# A minibinder against a basic strand of a Sulfurovum lipoprotein

A leucine stood out at this site, a hydrophobic side chain at the end of a stretch rich in lysine and arginine. It belonged to the target, the ABC-type transport auxiliary lipoprotein component domain-containing protein from Sulfurovum.

Target sequence: MFRTKTISTLLLLLTLGGCGTSSYYILSTAPQPATTYKSFNGVIGVEKVTVPKYLFKREIAVAKSNSQVSFLGGASWAEDIDEGLTQRLISYLQKKFKQPEVYGYPWGVGSQPKIRVKVQLSRFIAQGNRVYLDASIQLENLRTGKRKARLFSTSVPSGSQASSIVDAMDKAFDQLEEQVALGIKLF

Starting minibinder, 65 residues: MSDEDVADLVRRALRVAQQQQGEVIPLDDPNFFLVRIQLDGRTYDVLYRRDGDTFRPTMVIWEGQ

Co-folded model of the target and the binder:
């Protein structure tokens, strides 16, 4: 009698738990650039990368259409993605220009930047068999007032599993980082 | 500048650069050149980058106020 009640309680807990293994993902690790630029003369300041609202969710989003988003089961972000992408961009630019003088906003009095970097993502999501990234890049030389702007779009092949989606997101953001670095170099 | 303002600026500047001869300004690096345009009474430079046998516009450059 007690064993039957114990078995029923365990089965209920297992069914209520309903969870298999979960995987947790980050995007905050900056790649090693294939090539580097000469050290940039001056401080580079990076504003926090803005992201679409679905990237604030713990679950990994997938677009079903232009107006419908669903979330993968068994996969979650292990970080705040806007913070992670900002940290990644800072680290990438440090590596790309071989210098430590790349800082996130807000800047201290002694760390005022020469170049301000603003990246805004309007799309960063898997749809079908691809991940899409749409962004605007704004660069400003705070000493001269010169400004640069670009719209950037890319897509990267992806499978349907979270690991493939995150890998494609990683590759898409690599391309954006290269374009940011190029814009800074050409100042 | 908002994302929408940047998108509008870039689209309009690229359209003007494609429709006008514009003043072509060569750069020391032959993989790049500028096309200088006028848009709403303000001067913009559209940077073109070599992509194989063609050039593609990449970025819009101007002086802040």
């Amino acid at each position: 009698m007690f064993r039957t009640k114990t078995i029923s309680t365990l089965l209920l807990l297992l069914t209520l738990g309903g969870c298999g293994t979960s995987s947790y993902y980050i995007l905050s690790t900056a790649p090693q650039p294939a090539t580097t630029y000469k050290s940039f003369n001056g401080v580079i300041g990076v504003e926090k990368v803005t992201v679409p609202k679905y990237l604030f969710k713990r679950e990994i989003a997938v677009a079903k259409s232009n107006s419908q988003v669903s979330f993968l089961g068994g996969a979650s972000w292990a970080e705040d993605i806007d913070e992670g992408l900002t940290q990644r961009l800072i680290s990438y630019l440090q590596k790309k220009f071989k210098q430590p003088e790349v800082y996130g906003y807000p800047w201290g009095v002694g760390s005022q930047p020469k170049i301000r970097v603003k990246v805004q993502l309007s799309r960063f999501i898997a749809q079908g068999n691809r991940v899409y990234l749409d962004a605007s890049i704004q660069l400003e030389n705070l000493r001269t007032g010169k400004r640069k702007a670009r719209l950037f779009s890319t897509s990267v092949p992806s499978g349907s599993q979270a690991s493939s989606i995150v890998d494609a997101m990683d590759k898409a953001f690599d391309q954006l980082e290269e374009q940011v670095a190029l814009g800074i170099k050409l100042f | 500048m908002s994302d929408e303002d940047v998108a509008d600026l870039v689209r309009r500047a690229l359209r003007v650069a494609q429709q006008q001869q514009g003043e072509v300004i060569p750069l020391d690096d032959p993989n790049f050149f500028l096309v200088r345009i006028q848009l709403d009474g303000r001067t913009y430079d559209v940077l073109y980058r070599r992509d194989g046998d063609t050039f593609r516009p990449t970025m819009v450059i101007w002086e802040g106020q």

In the starting design, the binder's first helix covered that leucine, Leu151, while its fourth strand paired with the target's backbone at Arg147 and Ala149. All structures and binding outcomes here were computed, and none was measured.

## 1. Valine 60 to leucine and glutamate 63 to proline

These two swaps in the binder reduced predicted binding and were dropped. Val60 had paired backbone to backbone with target Ala149, while Glu63 had only grazed target Thr144, Gly145 and Lys146. The variant could not be placed reliably. Proline lacks a backbone NH and may have distorted the strand, but the larger leucine could also have been responsible.

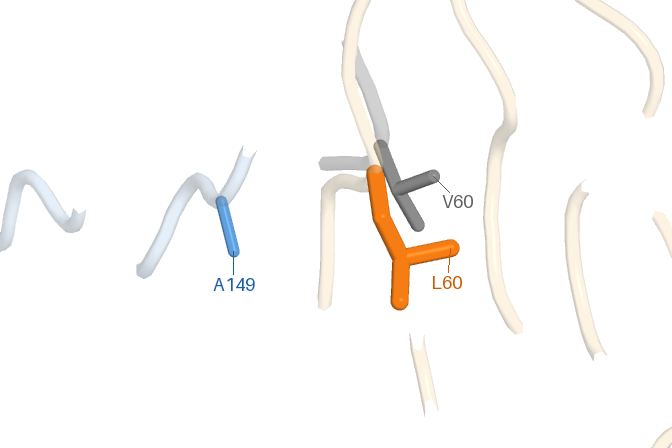
Valine 60 to leucine beside target Ala149, with the old side chain gray, the new one orange and the target blue. Dashes in these pictures mark polar contacts in a single prediction; the text counts only contacts that most of the models share.

## 2. Tryptophan 62 to tyrosine

Predicted binding was essentially unchanged with tyrosine, so tryptophan stayed. Trp62 had lain against target Arg147, Lys148 and Ala149. Tyr62 kept the backbone hydrogen bond to Arg147 and rested on that residue alone, suggesting that a smaller aromatic ring sufficed.

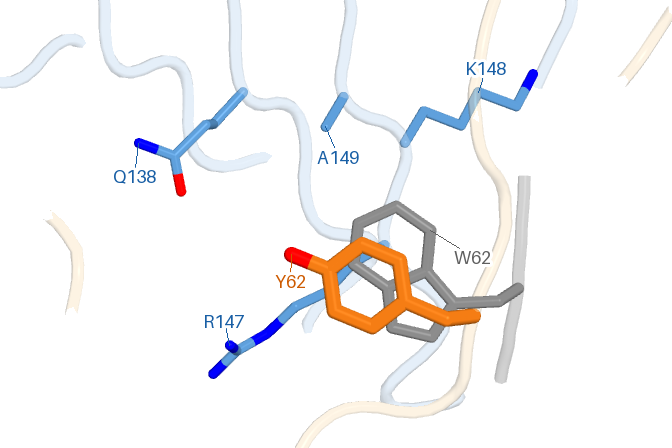
Tryptophan 62 to tyrosine, with target Gln138, Arg147, Lys148 and Ala149.

## 3. Tryptophan 62 to glutamine

Glutamine at the same position made the design far less likely to bind, by the model, and was discarded. Where Trp62 had lain along target Arg147 to Ala149, no dependable arrangement emerged. Since tyrosine was tolerated, the missing feature was probably a flat ring against the long arginine side chain.

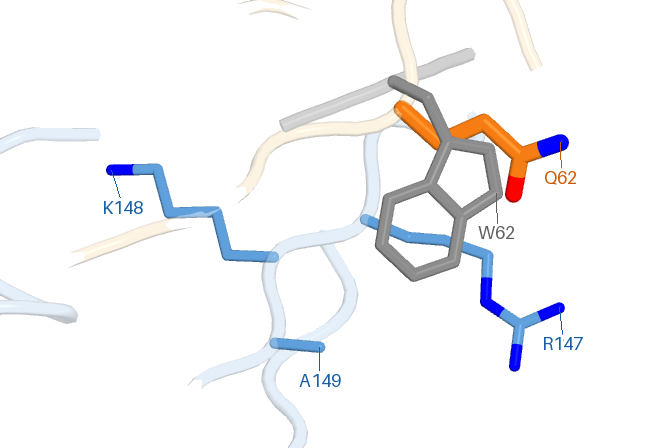
Tryptophan 62 to glutamine, overlaid on the earlier pose, with target Arg147, Lys148 and Ala149.

## 4. Alanine 7 to aspartate

This helix swap greatly improved predicted binding and was carried forward. Ala7 had simply touched target Leu151. Asp7 kept that contact and added a hydrogen bond to target Ser136, while the binder's Asp3 gained one to target Gln120. A short carboxylate readily accepts a bond from a serine hydroxyl, and its charge probably suited this basic surface too.

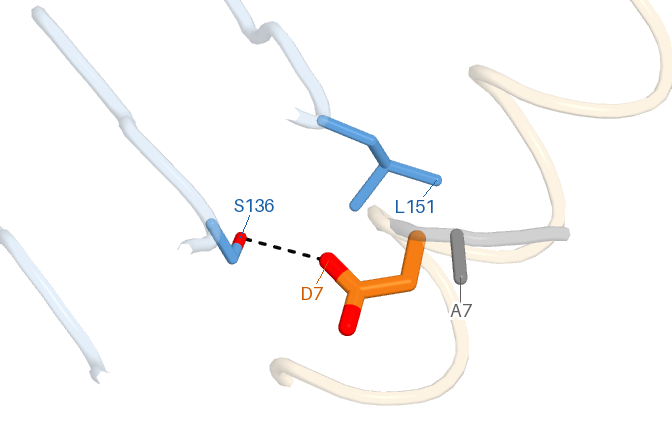
Alanine 7 to aspartate, with target Ser136 and Leu151.

## 5. Aspartate 5 to glutamate and glutamate 63 to aspartate

Together these swaps improved predicted binding over the best design so far, and both were kept. Position 5 had no lasting contact with the target in either form, and Asp63, like Glu63, only brushed target Gly145 and Lys146. The binder's Met59 newly leaned on target Arg150, perhaps reflecting a small adjustment of the strand, but neither swap could be credited alone.

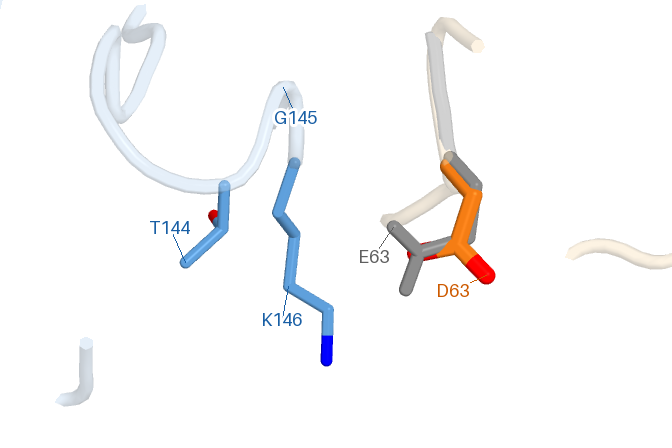
Glutamate 63 to aspartate, with target Thr144, Gly145 and Lys146.

## 6. Phenylalanine 32 to leucine

Leucine left predicted binding about the same and was not adopted. Phe32, on the binder's second strand, had reached Leu182 and Leu186 on a target helix, whereas Leu32 reached only Leu186. This hydrophobic contact apparently did not require a ring.

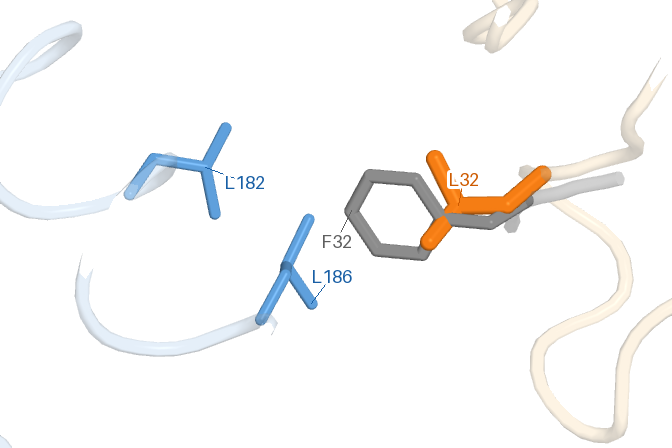
Phenylalanine 32 to leucine, with target Leu182 and Leu186.

## 7. Aspartate 3 to leucine

Predicted binding was reduced by this swap, so aspartate remained. In the best design so far, Asp3 formed a salt bridge with target Lys118 and hydrogen bonds to Gln120 and Gln138. Leu3 merely rested against target Gln120 and Ser122. The binder's Met1 and Val6 gained contacts, but Asp7 lost its bond to target Ser136, and Met59 left target Arg150 and Gly183. Nonpolar contact seemed a poor substitute for the polar network.

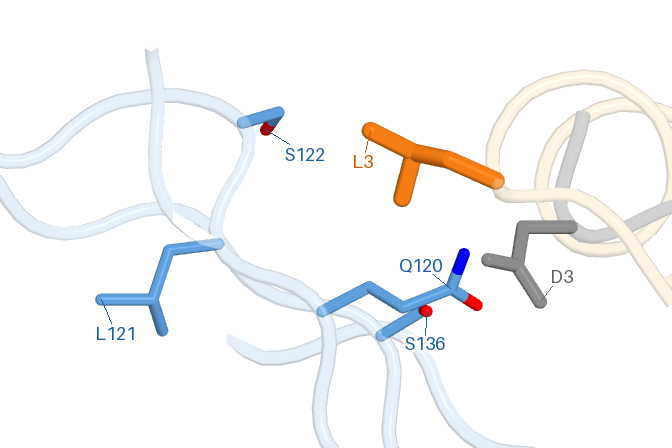
Aspartate 3 to leucine, with the old binder overlaid on the new pose near target Gln120, Leu121, Ser122 and Ser136.

## 8. Aspartate 3 to histidine

With histidine here, the model rated the design less likely to bind, and the swap was set aside. His3 still hydrogen-bonded to target Gln120 and Gln138 but lacked the salt bridge to Lys118. Both replacements at this position therefore pointed to the negative charge as the valuable feature.

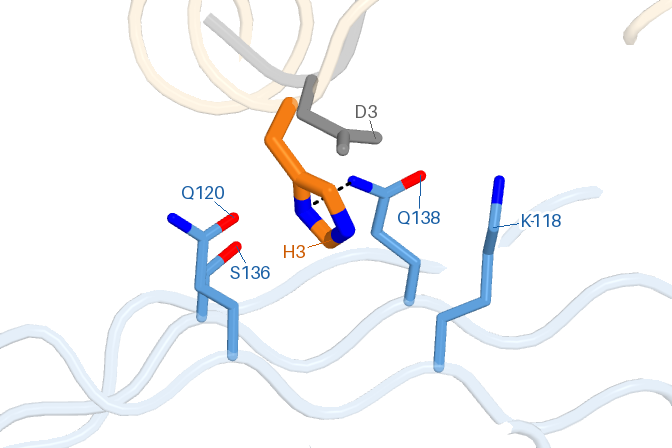
Aspartate 3 to histidine, with target Lys118, Gln120, Ser136 and Gln138.

## 9. Aspartate 63 to glutamine

This swap made no appreciable difference to predicted binding, and aspartate stayed. Asp63 had skimmed target Gly145 and Lys146, while Gln63 hydrogen-bonded to the backbone of target Thr144. At the rim of an interface, such a bond may do little more than replace one to water.

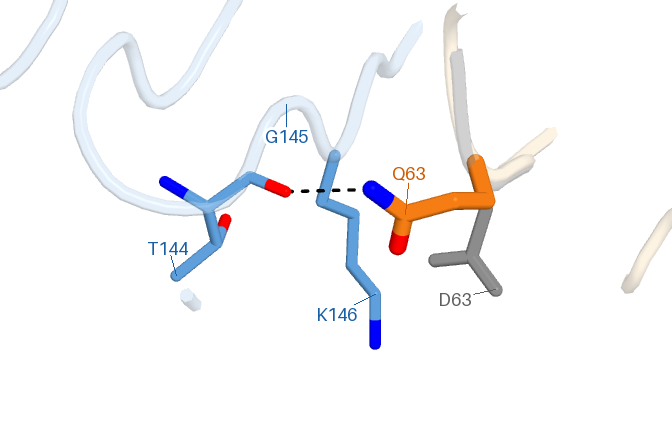
Aspartate 63 to glutamine, with target Thr144, Gly145 and Lys146.

## 10. Methionine 59 to serine and valine 60 to methionine

The pair sharply reduced predicted binding and was rejected. Met59 had nestled among target Leu139, Lys148, Arg150 and Gly183, with Val60 paired to Ala149. The binder now sat differently: Met60 paired with target Ser153, and Ser59 touched target Phe152 and hydrogen-bonded to Gln179. Losing the methionine anchor may have let the strand slip, although the swaps were not tested separately.

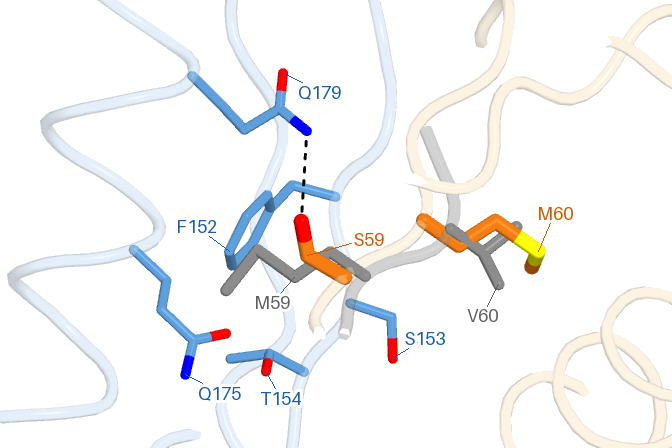
Methionine 59 to serine and valine 60 to methionine, with the old binder overlaid on the new pose near target Phe152, Ser153 and Gln179.

## 11. Valine 10 to glutamine

Glutamine at this helix position reduced predicted binding and was not kept. Val10 had fitted against target Ala149, Arg150 and Leu151. Gln10 hydrogen-bonded to the backbone of Arg150 and Leu151 but left Ala149, and the binder's Met59 lost touch with Arg150. The new bonds probably did not repay the cost of burying an amide in place of a compact hydrophobic group.

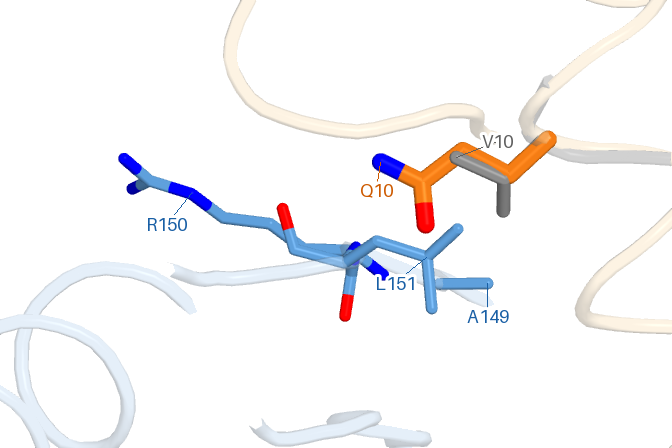
Valine 10 to glutamine, with target Ala149, Arg150 and Leu151.

## 12. Arginine 49 to glutamine

This swap made the binder more likely to bind, by the model, and became part of the best design so far. Arg49 had lain against target Leu182, whereas Gln49 scarcely reached target Arg150, Gln179 and Leu182. Removing a positive charge near a basic surface may have helped. However, the binder's Arg56 now sat near the like-charged target Arg150, so the contacts gave no full explanation.

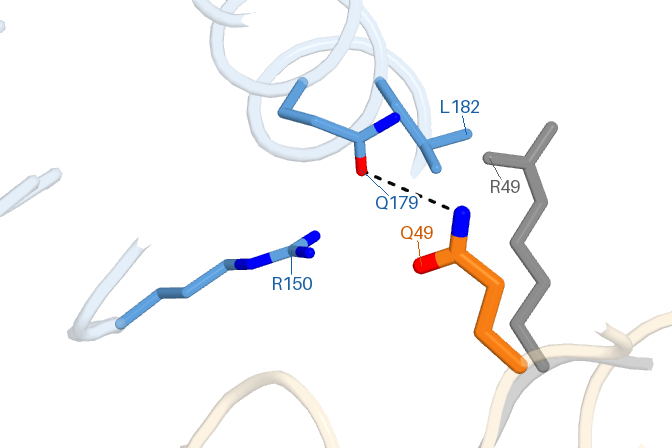
Arginine 49 to glutamine, with target Arg150, Gln179 and Leu182.

## 13. Glutamine 49 to tyrosine and threonine 58 to glutamine

Predicted binding was reduced with these swaps, and neither was retained. Tyr49 lost even the faint contacts of Gln49. Thr58 had rested on target Arg150, and Gln58 hydrogen-bonded to it through both backbone and side chain, while the binder's Arg56 moved away from it. These seemingly favorable changes did not account for the outcome.

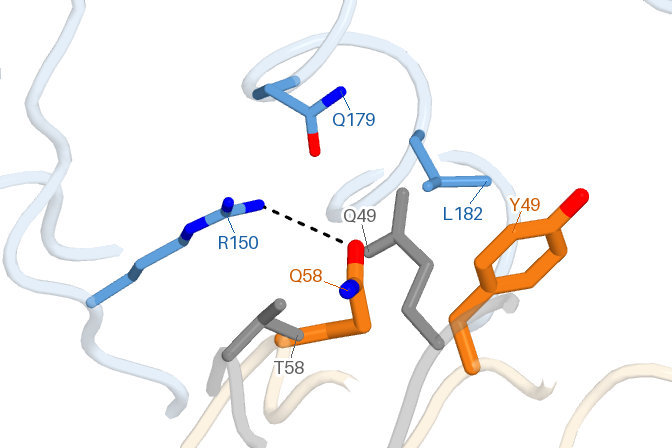
Threonine 58 to glutamine and glutamine 49 to tyrosine, with target Arg150, Gln179 and Leu182.

## 14. Aspartate 7 to tryptophan and phenylalanine 32 to serine

By the model, this variant was much less likely to bind, and it was dropped. Trp7 spread across target Ser136, Gln138 and Ala149 to Leu151, without the hydrogen bond that Asp7 had made to Ser136. The binder's Val10 and Arg11 came off Leu151, and Ser32 lost the contact of Phe32 with target Leu182. The bulky ring may have wedged the helix away, though either swap could have contributed.

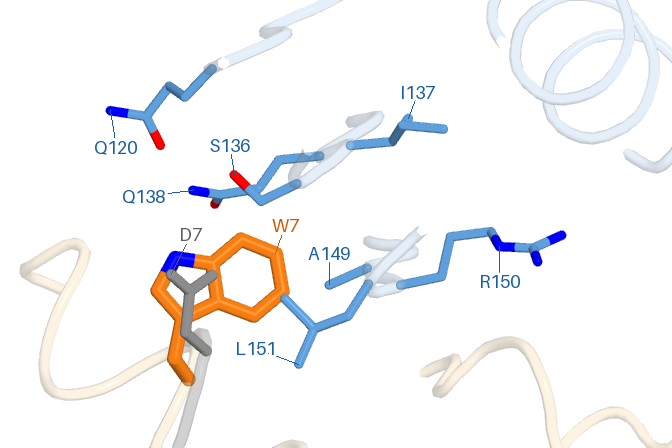
Aspartate 7 to tryptophan, with target Ser136, Gln138, Ala149, Arg150 and Leu151.

## 15. Arginine 11 to glutamate

Reversing this charge left predicted binding effectively unchanged, and arginine stayed. Both side chains lay against target Leu151, which suggested that their hydrocarbon stems mattered more than their charged tips.

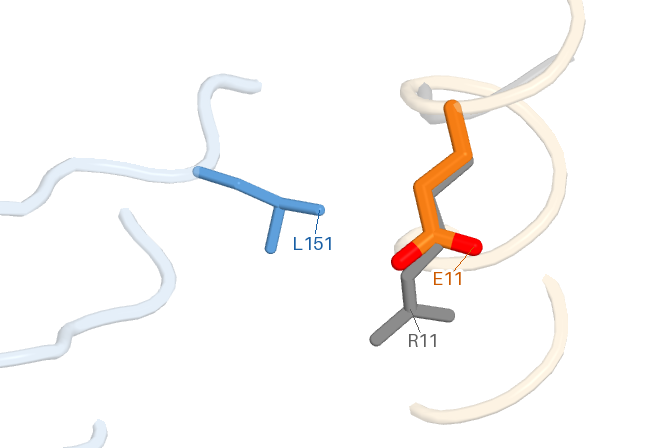
Arginine 11 to glutamate, with target Leu151.

## 16. Threonine 58 to asparagine

With asparagine, the design was about as likely to bind, by the model, so threonine was retained. Asn58 preserved the contact with target Arg150 and added a hydrogen bond to Gln179, while the binder's Met59 also reached target Leu139 and Ala149. The added contacts brought no evident benefit.

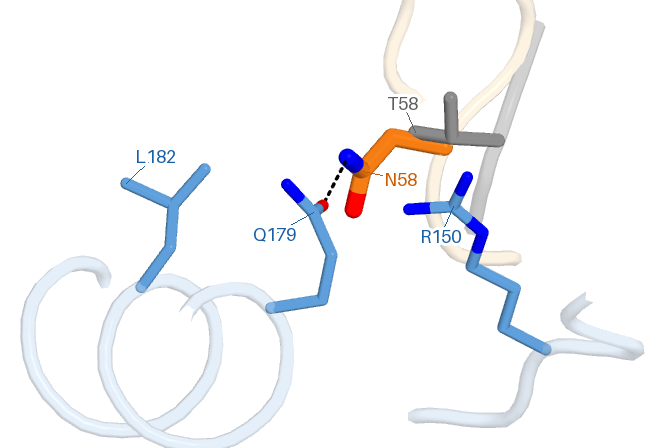
Threonine 58 to asparagine, with target Arg150, Gln179 and Leu182.

## 17. Methionine 1 to aspartate and threonine 58 to tryptophan

These swaps reduced predicted binding and were left out. Position 1 only grazed target Arg147 in either form. Trp58 reached beyond target Arg150 to Gln179, Leu182, Gly183 and Leu186, but the binder's Phe32 lost Leu182 and its Met59 lost Gly183. Tryptophan may have displaced useful neighbors, although its effect was not isolated.

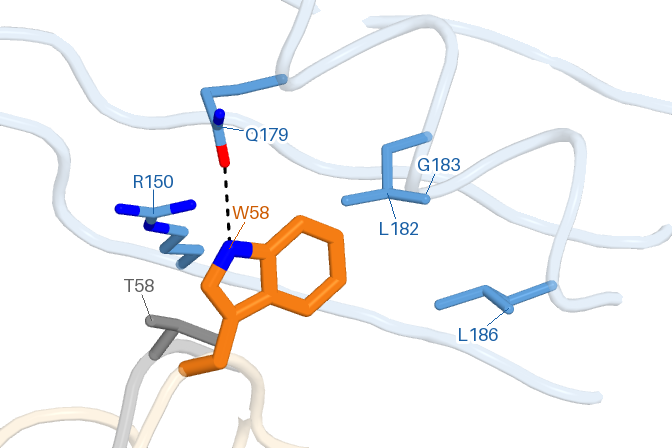
Threonine 58 to tryptophan, with target Arg150, Gln179, Leu182, Gly183 and Leu186.

## The resulting design and the target's preferences

The best design overall came from trial 12, with predicted binding greatly improved over the start and a confidently modelled interface. It carried alanine 7 to aspartate, aspartate 5 to glutamate, glutamate 63 to aspartate and arginine 49 to glutamine.

Final sequence: MSDEEVDDLVRRALRVAQQQQGEVIPLDDPNFFLVRIQLDGRTYDVLYQRDGDTFRPTMVIWDGQ

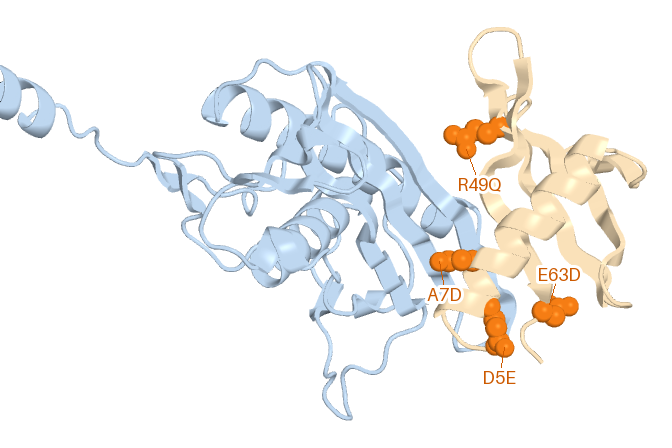
The whole final complex, with the target pale blue, the binder pale orange and the side chains that differ from the start as orange spheres.

On the binder's helix, the predictions favored short acidic side chains at positions 3 and 7, facing target Lys118 and Ser136, and a compact hydrophobic residue at 10, against target Leu151. On the binder's strand, they favored backbone pairing from Val60 and position 62 to target Ala149 and Arg147, supported by an aromatic ring at 62 and probably by methionine at 59. Neutral glutamine was preferred to arginine at binder position 49, while positions 11, 32 and 63 each accepted an alternative.

The predictions argued against removing the charge at 3, placing an amide at 10 or losing the ring at 62. Less certainly, because these swaps came in pairs, they disfavored bulky residues at 7 and 58, larger side chains at 60, serine at 32 or 59, and proline at 63. Extra contacts alone were not enough: the favored designs kept the strand in register and the helix seated on the target's leucine.